Q: The target is an antibiotic biosynthesis monooxygenase from Pseudomonadota, possibly a single domain of it: MFIAMNRFRVVPGFEEAFETIWRDRKRHLAEMPGYLEFHMLKGAKADDHTLYASHTVWATKDDFTAWTKSEQFRAAHANAGNNRGKVEYLSGPHFEGFDVIIHEDKDGQDRPVAA

The starting design is a 94-residue minibinder: QRRRRLAAFFTARVLDAAFNVLEDLRDDDEASEQVVELYWFIEMQISAFLNGRDVMSREELERRFREMRLSPRAARRLADSLSDALEDLARANQ

In silico complex, binder last:
Amino acid sequence: MFIAMNRFRVVPGFEEAFETIWRDRKRHLAEMPGYLEFHMLKGAKADDHTLYASHTVWATKDDFTAWTKSEQFRAAHANAGNNRGKVEYLSGPHFEGFDVIIHEDKDGQDRPVAA
Amino acid sequence: QRRRRLAAFFTARVLDAAFNVLEDLRDDDEASEQVVELYWFIEMQISAFLNGRDVMSREELERRFREMRLSPRAARRLADSLSDALEDLARANQ
Repeated sequence: MFIAMNRFRVVPGFEEAFETIWRDRKRHLAEMPGYLEFHMLKGAKADDHTLYASHTVWATKDDFTAWTKSEQFRAAHANAGNNRGKVEYLSGPHFEGFDVIIHEDKDGQDRPVAA
Repeated sequence: QRRRRLAAFFTARVLDAAFNVLEDLRDDDEASEQVVELYWFIEMQISAFLNGRDVMSREELERRFREMRLSPRAARRLADSLSDALEDLARANQ
């Protein structure tokens, strides 16, 4: 299990535009083998930005890699074209990938993870 | 509307150039994280330009791409492509 996170530092005043774009966005993730779930996370507000993070869960890192090579990845990013310039970012990008080493479910049971 | 369509057209050209430059890296699983980071970096530069911010010089873009561990040749090609797209957008807005 692999988690891909990308952090966005959104300039103050652009939060609603950022959230609207992501709410309405065609992500094409559910078309991909090994896709498990997606969250858009809103973090702390600092003086010069509000932190957001995309959080995508994949069955394996190979599934994430296949996503980055896919037509679905290109389509998801091409669909952002009509929204370019509506959000201002302080800095970025900041991508972080994580192998899941412990997975406990809602019932308190450990789920198998790849070694 | 027209401005956003032109930005989408030129951005697609930059992204296609980026994917072509990264083709040698697409067979490397470690390069997949670079692809995501490169996409968002390019997106953020286009967005900064469209919001009237100063954009990075061609030299600064090349330096940033090299910091993402691109080869000197790949970094130059992407910096040239992105700078050319921003210049085309500037002309289209006149």

How does it sit?

A: Its second helix lies across target Phe64, Phe73, Phe95, Trp22 and Pro93, reaching the loop around Arg84, while its first helix meets Arg74 and Arg84. All structures and binding verdicts here are computed, and none has been tested experimentally.

Q: Substitutions are always in the binder, and the partners named for them belong to the target. The first trial makes Ser32Trp, Glu37Leu and Leu50Ile. Ser32 touches Phe64 and Thr68 and hydrogen-bonds to Thr65, Glu37 grazes Pro93, and Leu50 rests on Arg84 and Gly85. What happens?

A: The calculation disfavors the set and finds no reliable pose. Tryptophan may be too bulky here, but the substitutions cannot be separated.

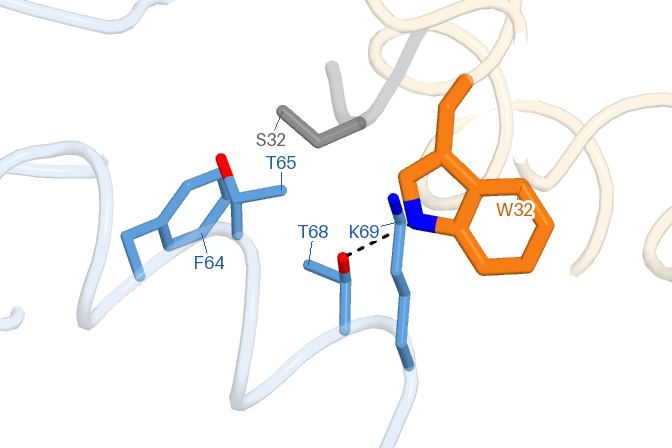
Ser32Trp near target Phe64, Thr65, Thr68 and Lys69, with the old side chain gray, the new one orange and target residues blue. Each close-up shows one of several predicted models, with close polar atoms joined by dashes; the text counts only contacts that most of the models share.

Q: What about Glu43Arg with Met44Leu? Glu43 forms a salt bridge with Arg84, and Met44 lies against Tyr89, Gly92 and Pro93.

A: They are predicted to diminish binding, leaving the placement uncertain. Putting a positive charge beside the target's arginine is a plausible cause.

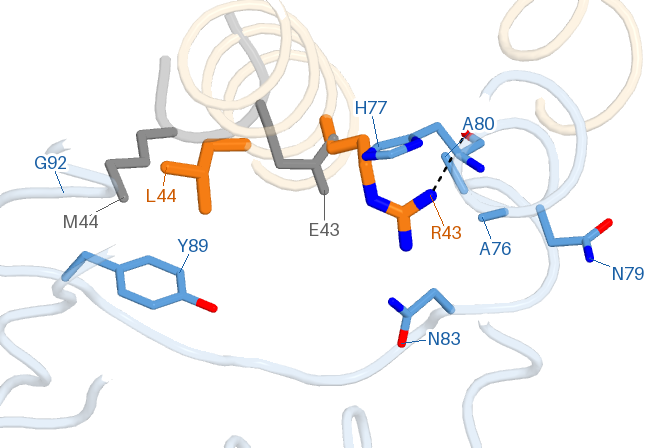
Glu43Arg and Met44Leu near target His77, Ala80 and Tyr89.

Q: And Glu43Tyr, at the same salt bridge, with Ser47Asn, where serine skims Gly85 and Val87?

A: These are predicted to be tolerated, without gain. Tyr43 packs against Arg84 and Tyr89, and Asn47 hydrogen-bonds to the backbone of Gly85 and Val87, perhaps offsetting the lost bridge. The starting design remains the incumbent, the best so far.

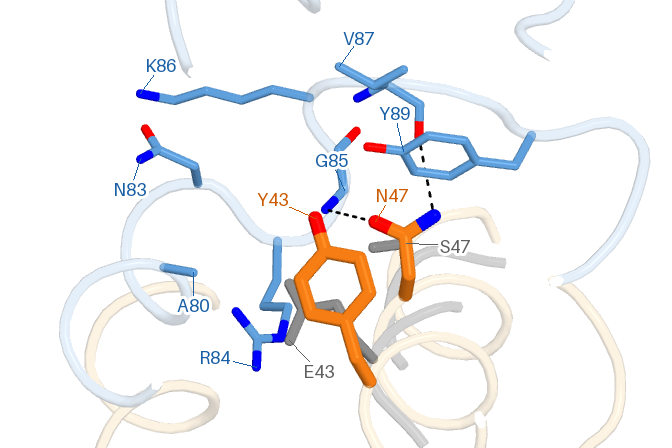
Ser47Asn and Glu43Tyr beside target Arg84, Gly85, Val87 and Tyr89.

Q: Next come Ser32Leu and Glu33Lys. Ser32 sits against Phe64, Thr65 and Thr68, while Glu33 pairs with Lys61 and touches Phe95.

A: Together they are predicted to boost binding greatly, making a new incumbent. Leu32 packs against Phe64, Thr68 and Phe95, and Lys33 keeps the Phe95 contact. The pose shifts, bringing binder Leu15 onto target Arg74 and His77. Leucine probably suits this aromatic patch better than serine, though either substitution could drive the gain.

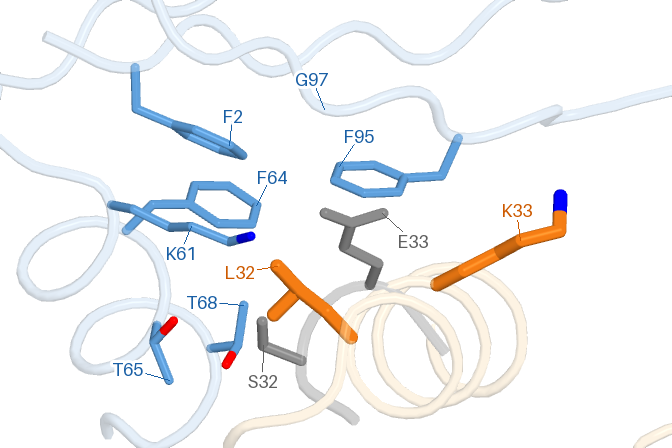
Ser32Leu and Glu33Lys near target Lys61, Phe64, Thr68 and Phe95.

Q: From there, how do Phe19Val, Lys33Tyr and Glu43Leu fare? Phe19 touches Lys69 and Arg74, and Lys33 touches Phe95. Glu43 now forms a salt bridge with Arg25 and a hydrogen bond with His77.

A: They are predicted to be severely damaging, and no dependable pose emerges. Leucine cannot make either of Glu43's polar bonds, which may contribute.

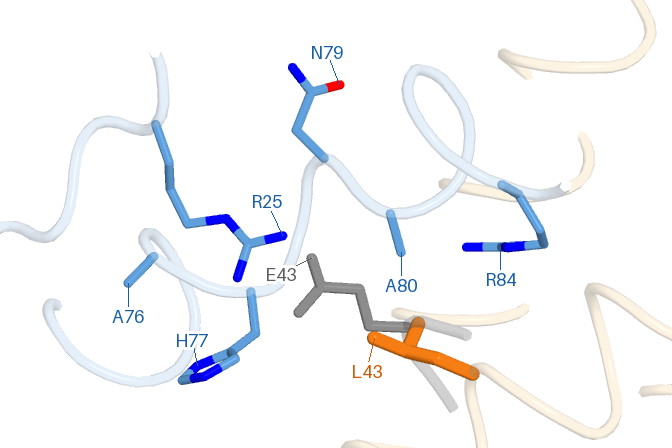
Glu43Leu near target Arg25, His77 and Ala80.

Q: What of Arg4Trp and Tyr39Lys? Arg4 hydrogen-bonds to Asn82, and Tyr39 nestles against Phe73, Arg74 and His77.

A: The calculation strongly disfavors them. Trp4 touches Gly81 and Asn82, and Lys39 hydrogen-bonds to His77 and the Phe73 backbone, but the binder's first helix loses contact with target Ala78. Those bonds may be a poor exchange for an aromatic ring.

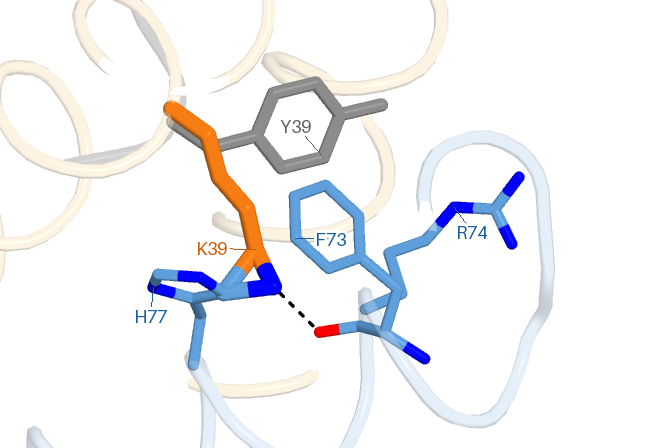
Tyr39Lys beside target Phe73, Arg74 and His77.

Q: Suppose that tyrosine changes through Tyr39His, alongside Glu37Ala. Glu37 packs against Phe95 and hydrogen-bonds to its backbone.

A: Binding is predicted to diminish. His39 retains Phe73 and His77, while Ala37 has no lasting partner. Losing the backbone bond is a likely cost, and the smaller, more polar ring may be another.

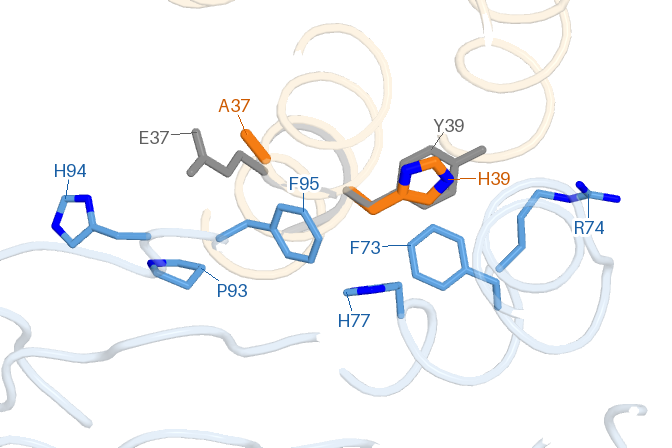
Tyr39His and Glu37Ala near target Phe73, His77 and Phe95.

Q: Another trial combines Leu15Ile, Tyr39Arg and Asn51His. Leu15 shares Arg74 and His77 with Tyr39 and also reaches Ala78, while Asn51 touches Lys86.

A: The combination is predicted to be very damaging, with no trustworthy pose. As with lysine, a positive charge at 39 may sit badly beside target Arg74.

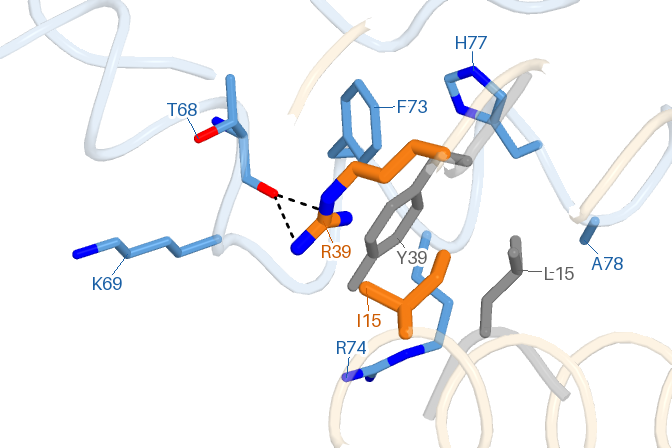
Tyr39Arg and Leu15Ile near target Phe73, Arg74, His77 and Ala78.

Q: How about Phe19Ala and Trp40Met? Phe19 leans on Lys69 and Arg74, and Trp40 lies among Phe8, Trp22, Arg25, His77 and Pro93.

A: Both are predicted to be tolerated, and the incumbent stays. Ala19 hardly reaches Arg74, while Met40 packs against Asn6, Trp22, His77 and Pro93. Apparently the ring at 19 is dispensable and a smaller hydrophobic residue can serve at 40.

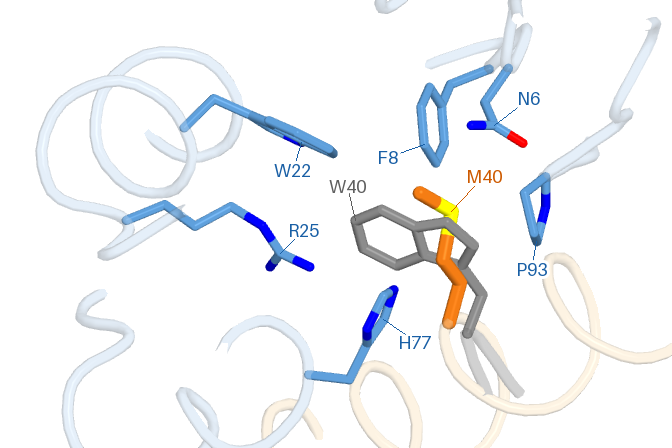
Trp40Met among target Asn6, Phe8, Trp22, His77 and Pro93.

Q: And Thr11Ile with Asp27Trp? Thr11 contacts Ala78, and Asp27 only brushes Lys69.

A: Predicted binding hardly changes. Ile11 adds Ala80, and Trp27 lies against Thr65 and Lys69, but binder Leu32 slips off target Thr68 and Phe95. The gains and losses may cancel.

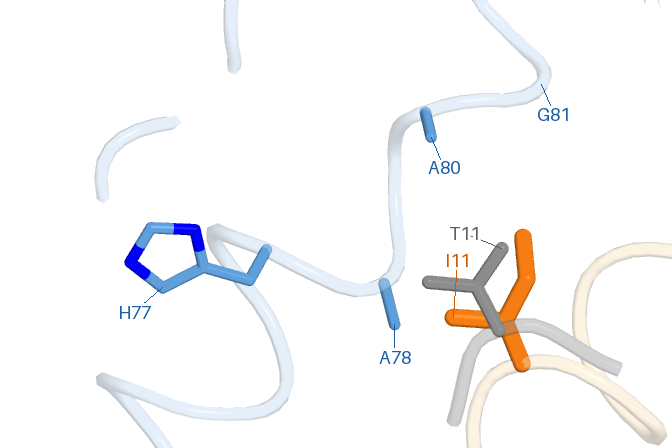
Thr11Ile beside target Ala78 and Ala80.

Q: What do Glu23Asp, Tyr39Phe and Trp40Phe do? Glu23 has no steady partner, Tyr39 meets Phe73, Arg74 and His77, and Trp40 occupies the site by Phe8 and Trp22.

A: They are predicted to be advantageous and are carried forward. Asp23 still has no partner, Phe39 packs against Phe73 and His77, and Phe40 against Asn6, Phe8, Trp22, His77 and Pro93. Compact, nonpolar rings may fit this aromatic surface better, though neither is tested alone.

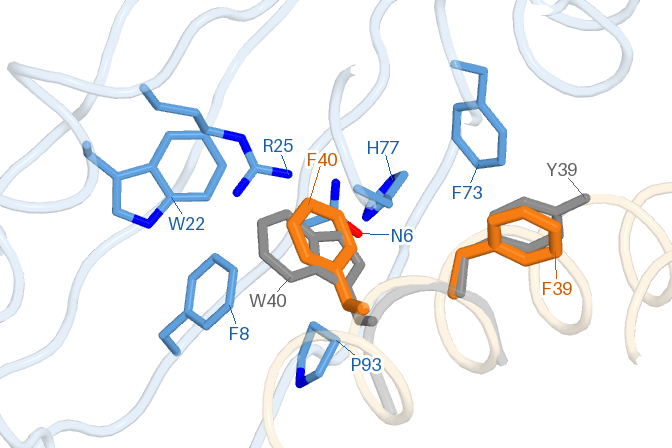
Trp40Phe and Tyr39Phe among target Phe8, Trp22, Phe73 and His77.

Q: Then come Ile46Leu and Arg53Gln. Ile46 rests on Ala80, and Arg53 forms a salt bridge with Glu88.

A: The calculation is indifferent, so neither is kept. Leu46 scarcely touches Ala80, while Gln53 packs against Lys86 and hydrogen-bonds to the Val87 backbone, seemingly making up for the bridge.

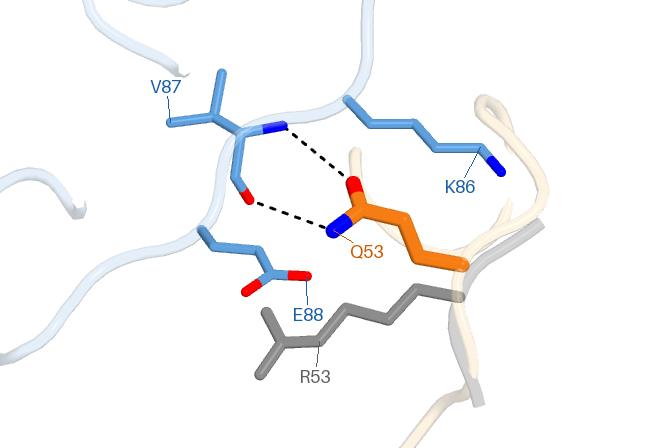
Arg53Gln beside target Lys86, Val87 and Glu88.

Q: What about Phe39Arg and Glu43Arg? Phe39 lies on Phe73 and His77, and Glu43 bonds with Arg25 and His77.

A: They are predicted to diminish binding sharply, and the pose cannot be trusted. Repulsion from target Arg25 and Arg74 is a reasonable explanation, consistent with the earlier arginines at these positions.

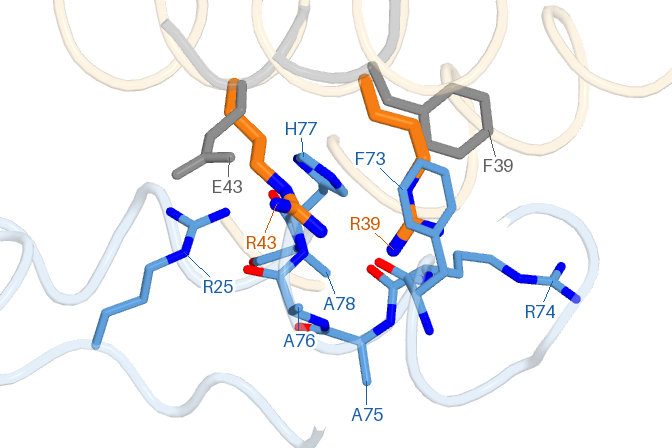
Glu43Arg and Phe39Arg, overlaid on the incumbent's pose, near target Arg25, Phe73, Arg74 and His77.

Q: And Glu37Val with Ser47Thr? Glu37 touches Pro93 and bonds to the Phe95 backbone, while Ser47 hydrogen-bonds to Asn83.

A: This pair is heavily disfavored by the calculation. Thr47 keeps its bond, but Val37 only grazes Pro93 and Phe95. As with alanine, the missing backbone bond is the suspect, although both new residues are also beta-branched, which helices tend to accommodate poorly.

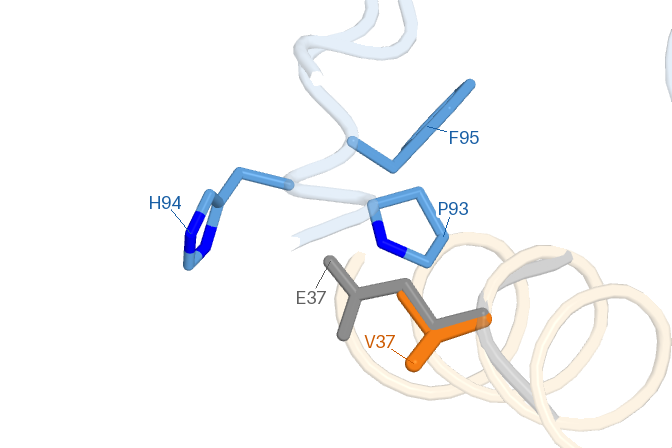
Glu37Val near target Pro93, His94 and Phe95.

Q: Lys33Glu, Phe39Tyr and Phe40Trp restore starting residues. Lys33 touches Phe95, Phe39 touches Phe73 and His77, and Phe40 sits by Phe8 and Trp22. What results?

A: A large predicted loss of binding. Glu33 still touches Phe95, without its original bridge to Lys61, while Tyr39 adds Arg74 and Trp40 adds Arg25 and Arg84. The contacts do not explain the drop. Its size hints that Lys33 matters, since an earlier incumbent had both of those rings.

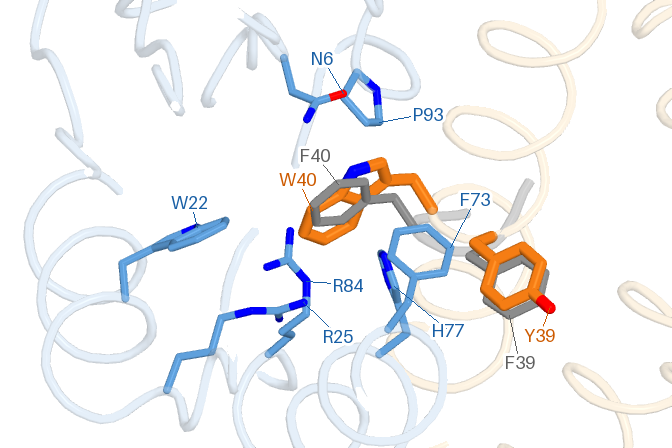
Phe40Trp and Phe39Tyr near target Trp22, Arg25, Phe73, His77 and Arg84.

Q: How does Arg4Gln fare with Arg53Gln? Arg4 now lies near the like-charged Arg84, and Arg53 pairs with Glu88.

A: The calculation favors this pair, which becomes the incumbent. Gln4 touches Gly81 and hydrogen-bonds to Asn82, and Gln53 again engages Lys86 and the Val87 backbone. Because Arg53Gln brought no gain alongside Ile46Leu, relieving the repulsion at 4 may be the key, though that is not isolated.

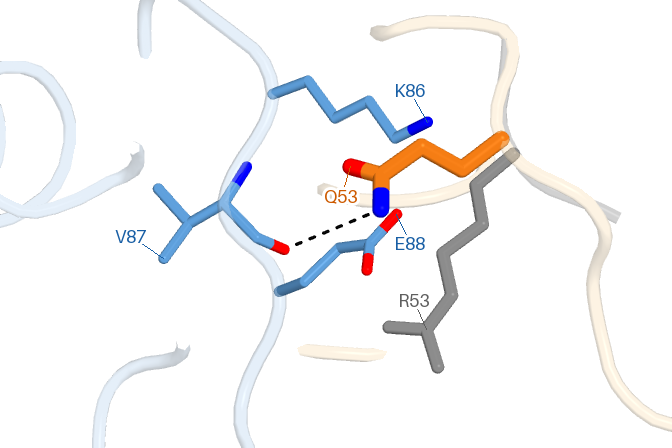
Arg53Gln with target Lys86, Val87 and Glu88.

Q: What about Asp24Glu and Ser47Arg? Asp24 has no stable contact, and Ser47 hydrogen-bonds to Asn83.

A: They are predicted to be tolerated, with no advantage. Glu24 remains unengaged. Arg47 reaches Ile21, Ala80 and the Asn79 backbone but approaches Arg25, so repulsion may offset the packing.

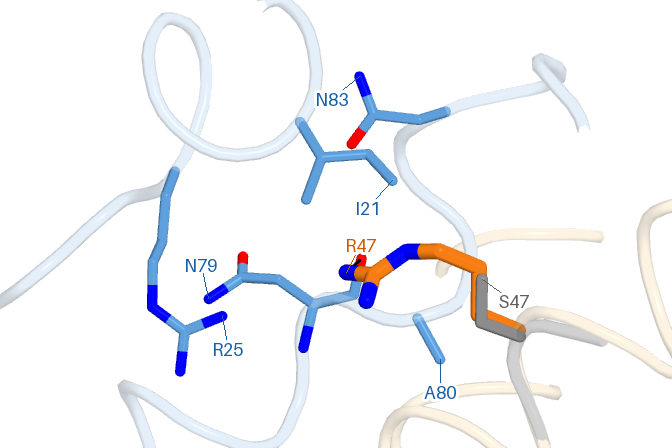
Ser47Arg near target Ile21, Arg25, Asn79, Ala80 and Asn83.

Q: And if Ser47Arg, again replacing the Asn83 contact, comes with Met56Leu, where methionine has no regular partner?

A: Predicted binding stays about level. Leu56 makes no steady contact and Arg47 sits as before. Binder Gln4 loses its bond to target Asn82, another possible offset.

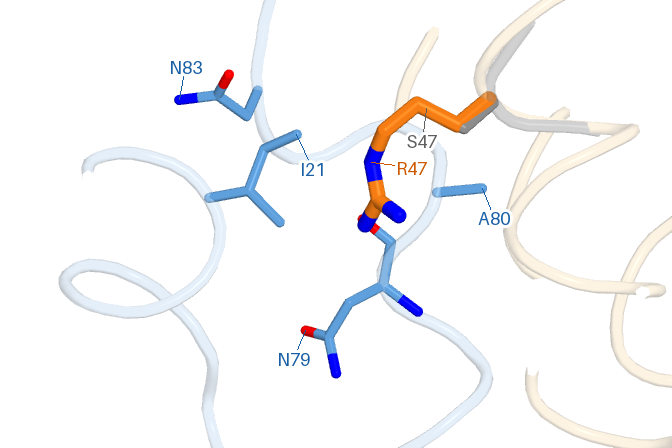
Ser47Arg near target Ile21, Asn79, Ala80 and Asn83.

Q: What if the same Ser47Arg accompanies Val35Thr, where valine rests on Thr68?

A: This too is predicted to be tolerated without improvement. Thr35 touches Phe73 instead, and Arg47 packs against Ile21 and Ala80, still near Arg25. The arginine appears to trade contacts evenly.

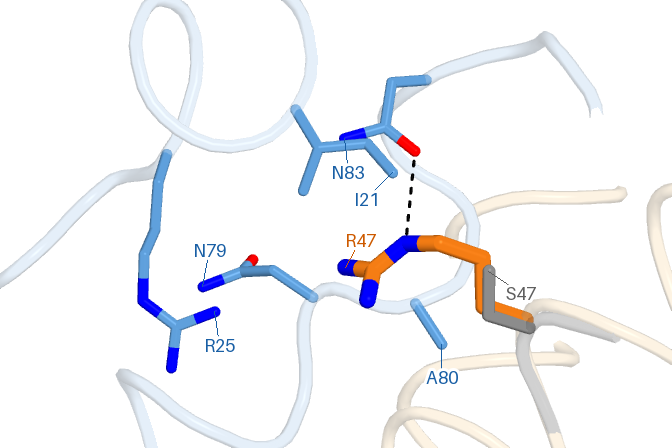
Ser47Arg beside target Ile21, Arg25 and Ala80.

Q: Which design is best overall?

A: The one carrying Arg4Gln, Glu23Asp, Ser32Leu, Glu33Lys, Tyr39Phe, Trp40Phe and Arg53Gln. The calculation favors it strongly over the start and models its interface confidently: QRRQRLAAFFTARVLDAAFNVLDDLRDDDEALKQVVELFFFIEMQISAFLNGQDVMSREELERRFREMRLSPRAARRLADSLSDALEDLARANQ

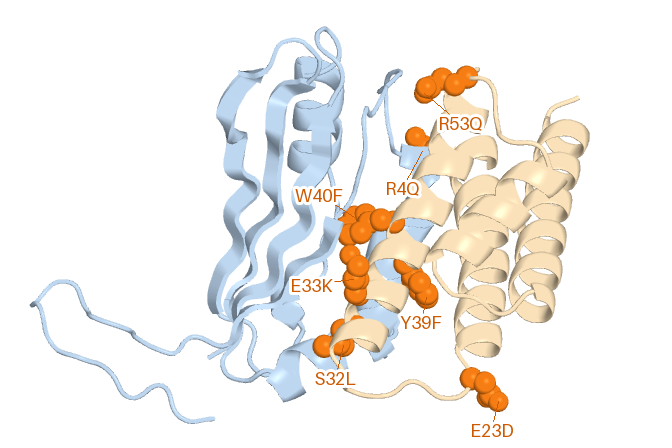
The final complex, with the target pale blue, the binder pale orange and side chains that differ from the start as orange spheres.

Q: So what does this target want from a binder?

A: The predictions favor a hydrophobic face on the second helix: Leu32 and Val36 against target Phe64, Phe39 against Phe73 and His77, Phe40 against Phe8 and Trp22, and Met44 against Tyr89 and Pro93. Around it, they favor binder Lys33 beside target Phe95, Glu37 bonded to that residue's backbone, and Glu43 paired with Arg25 and His77. At the edges, neutral glutamines at 4 and 53 suit the target's loop from Asn82 to Val87, while binder positions 11, 19 and 47 appear permissive.

They argue against positive charge at 39 or 43, nonpolar replacements at 37, and possibly tryptophan at 32 or glutamate at 33. Since substitutions come in groups, these preferences for individual positions remain inferences.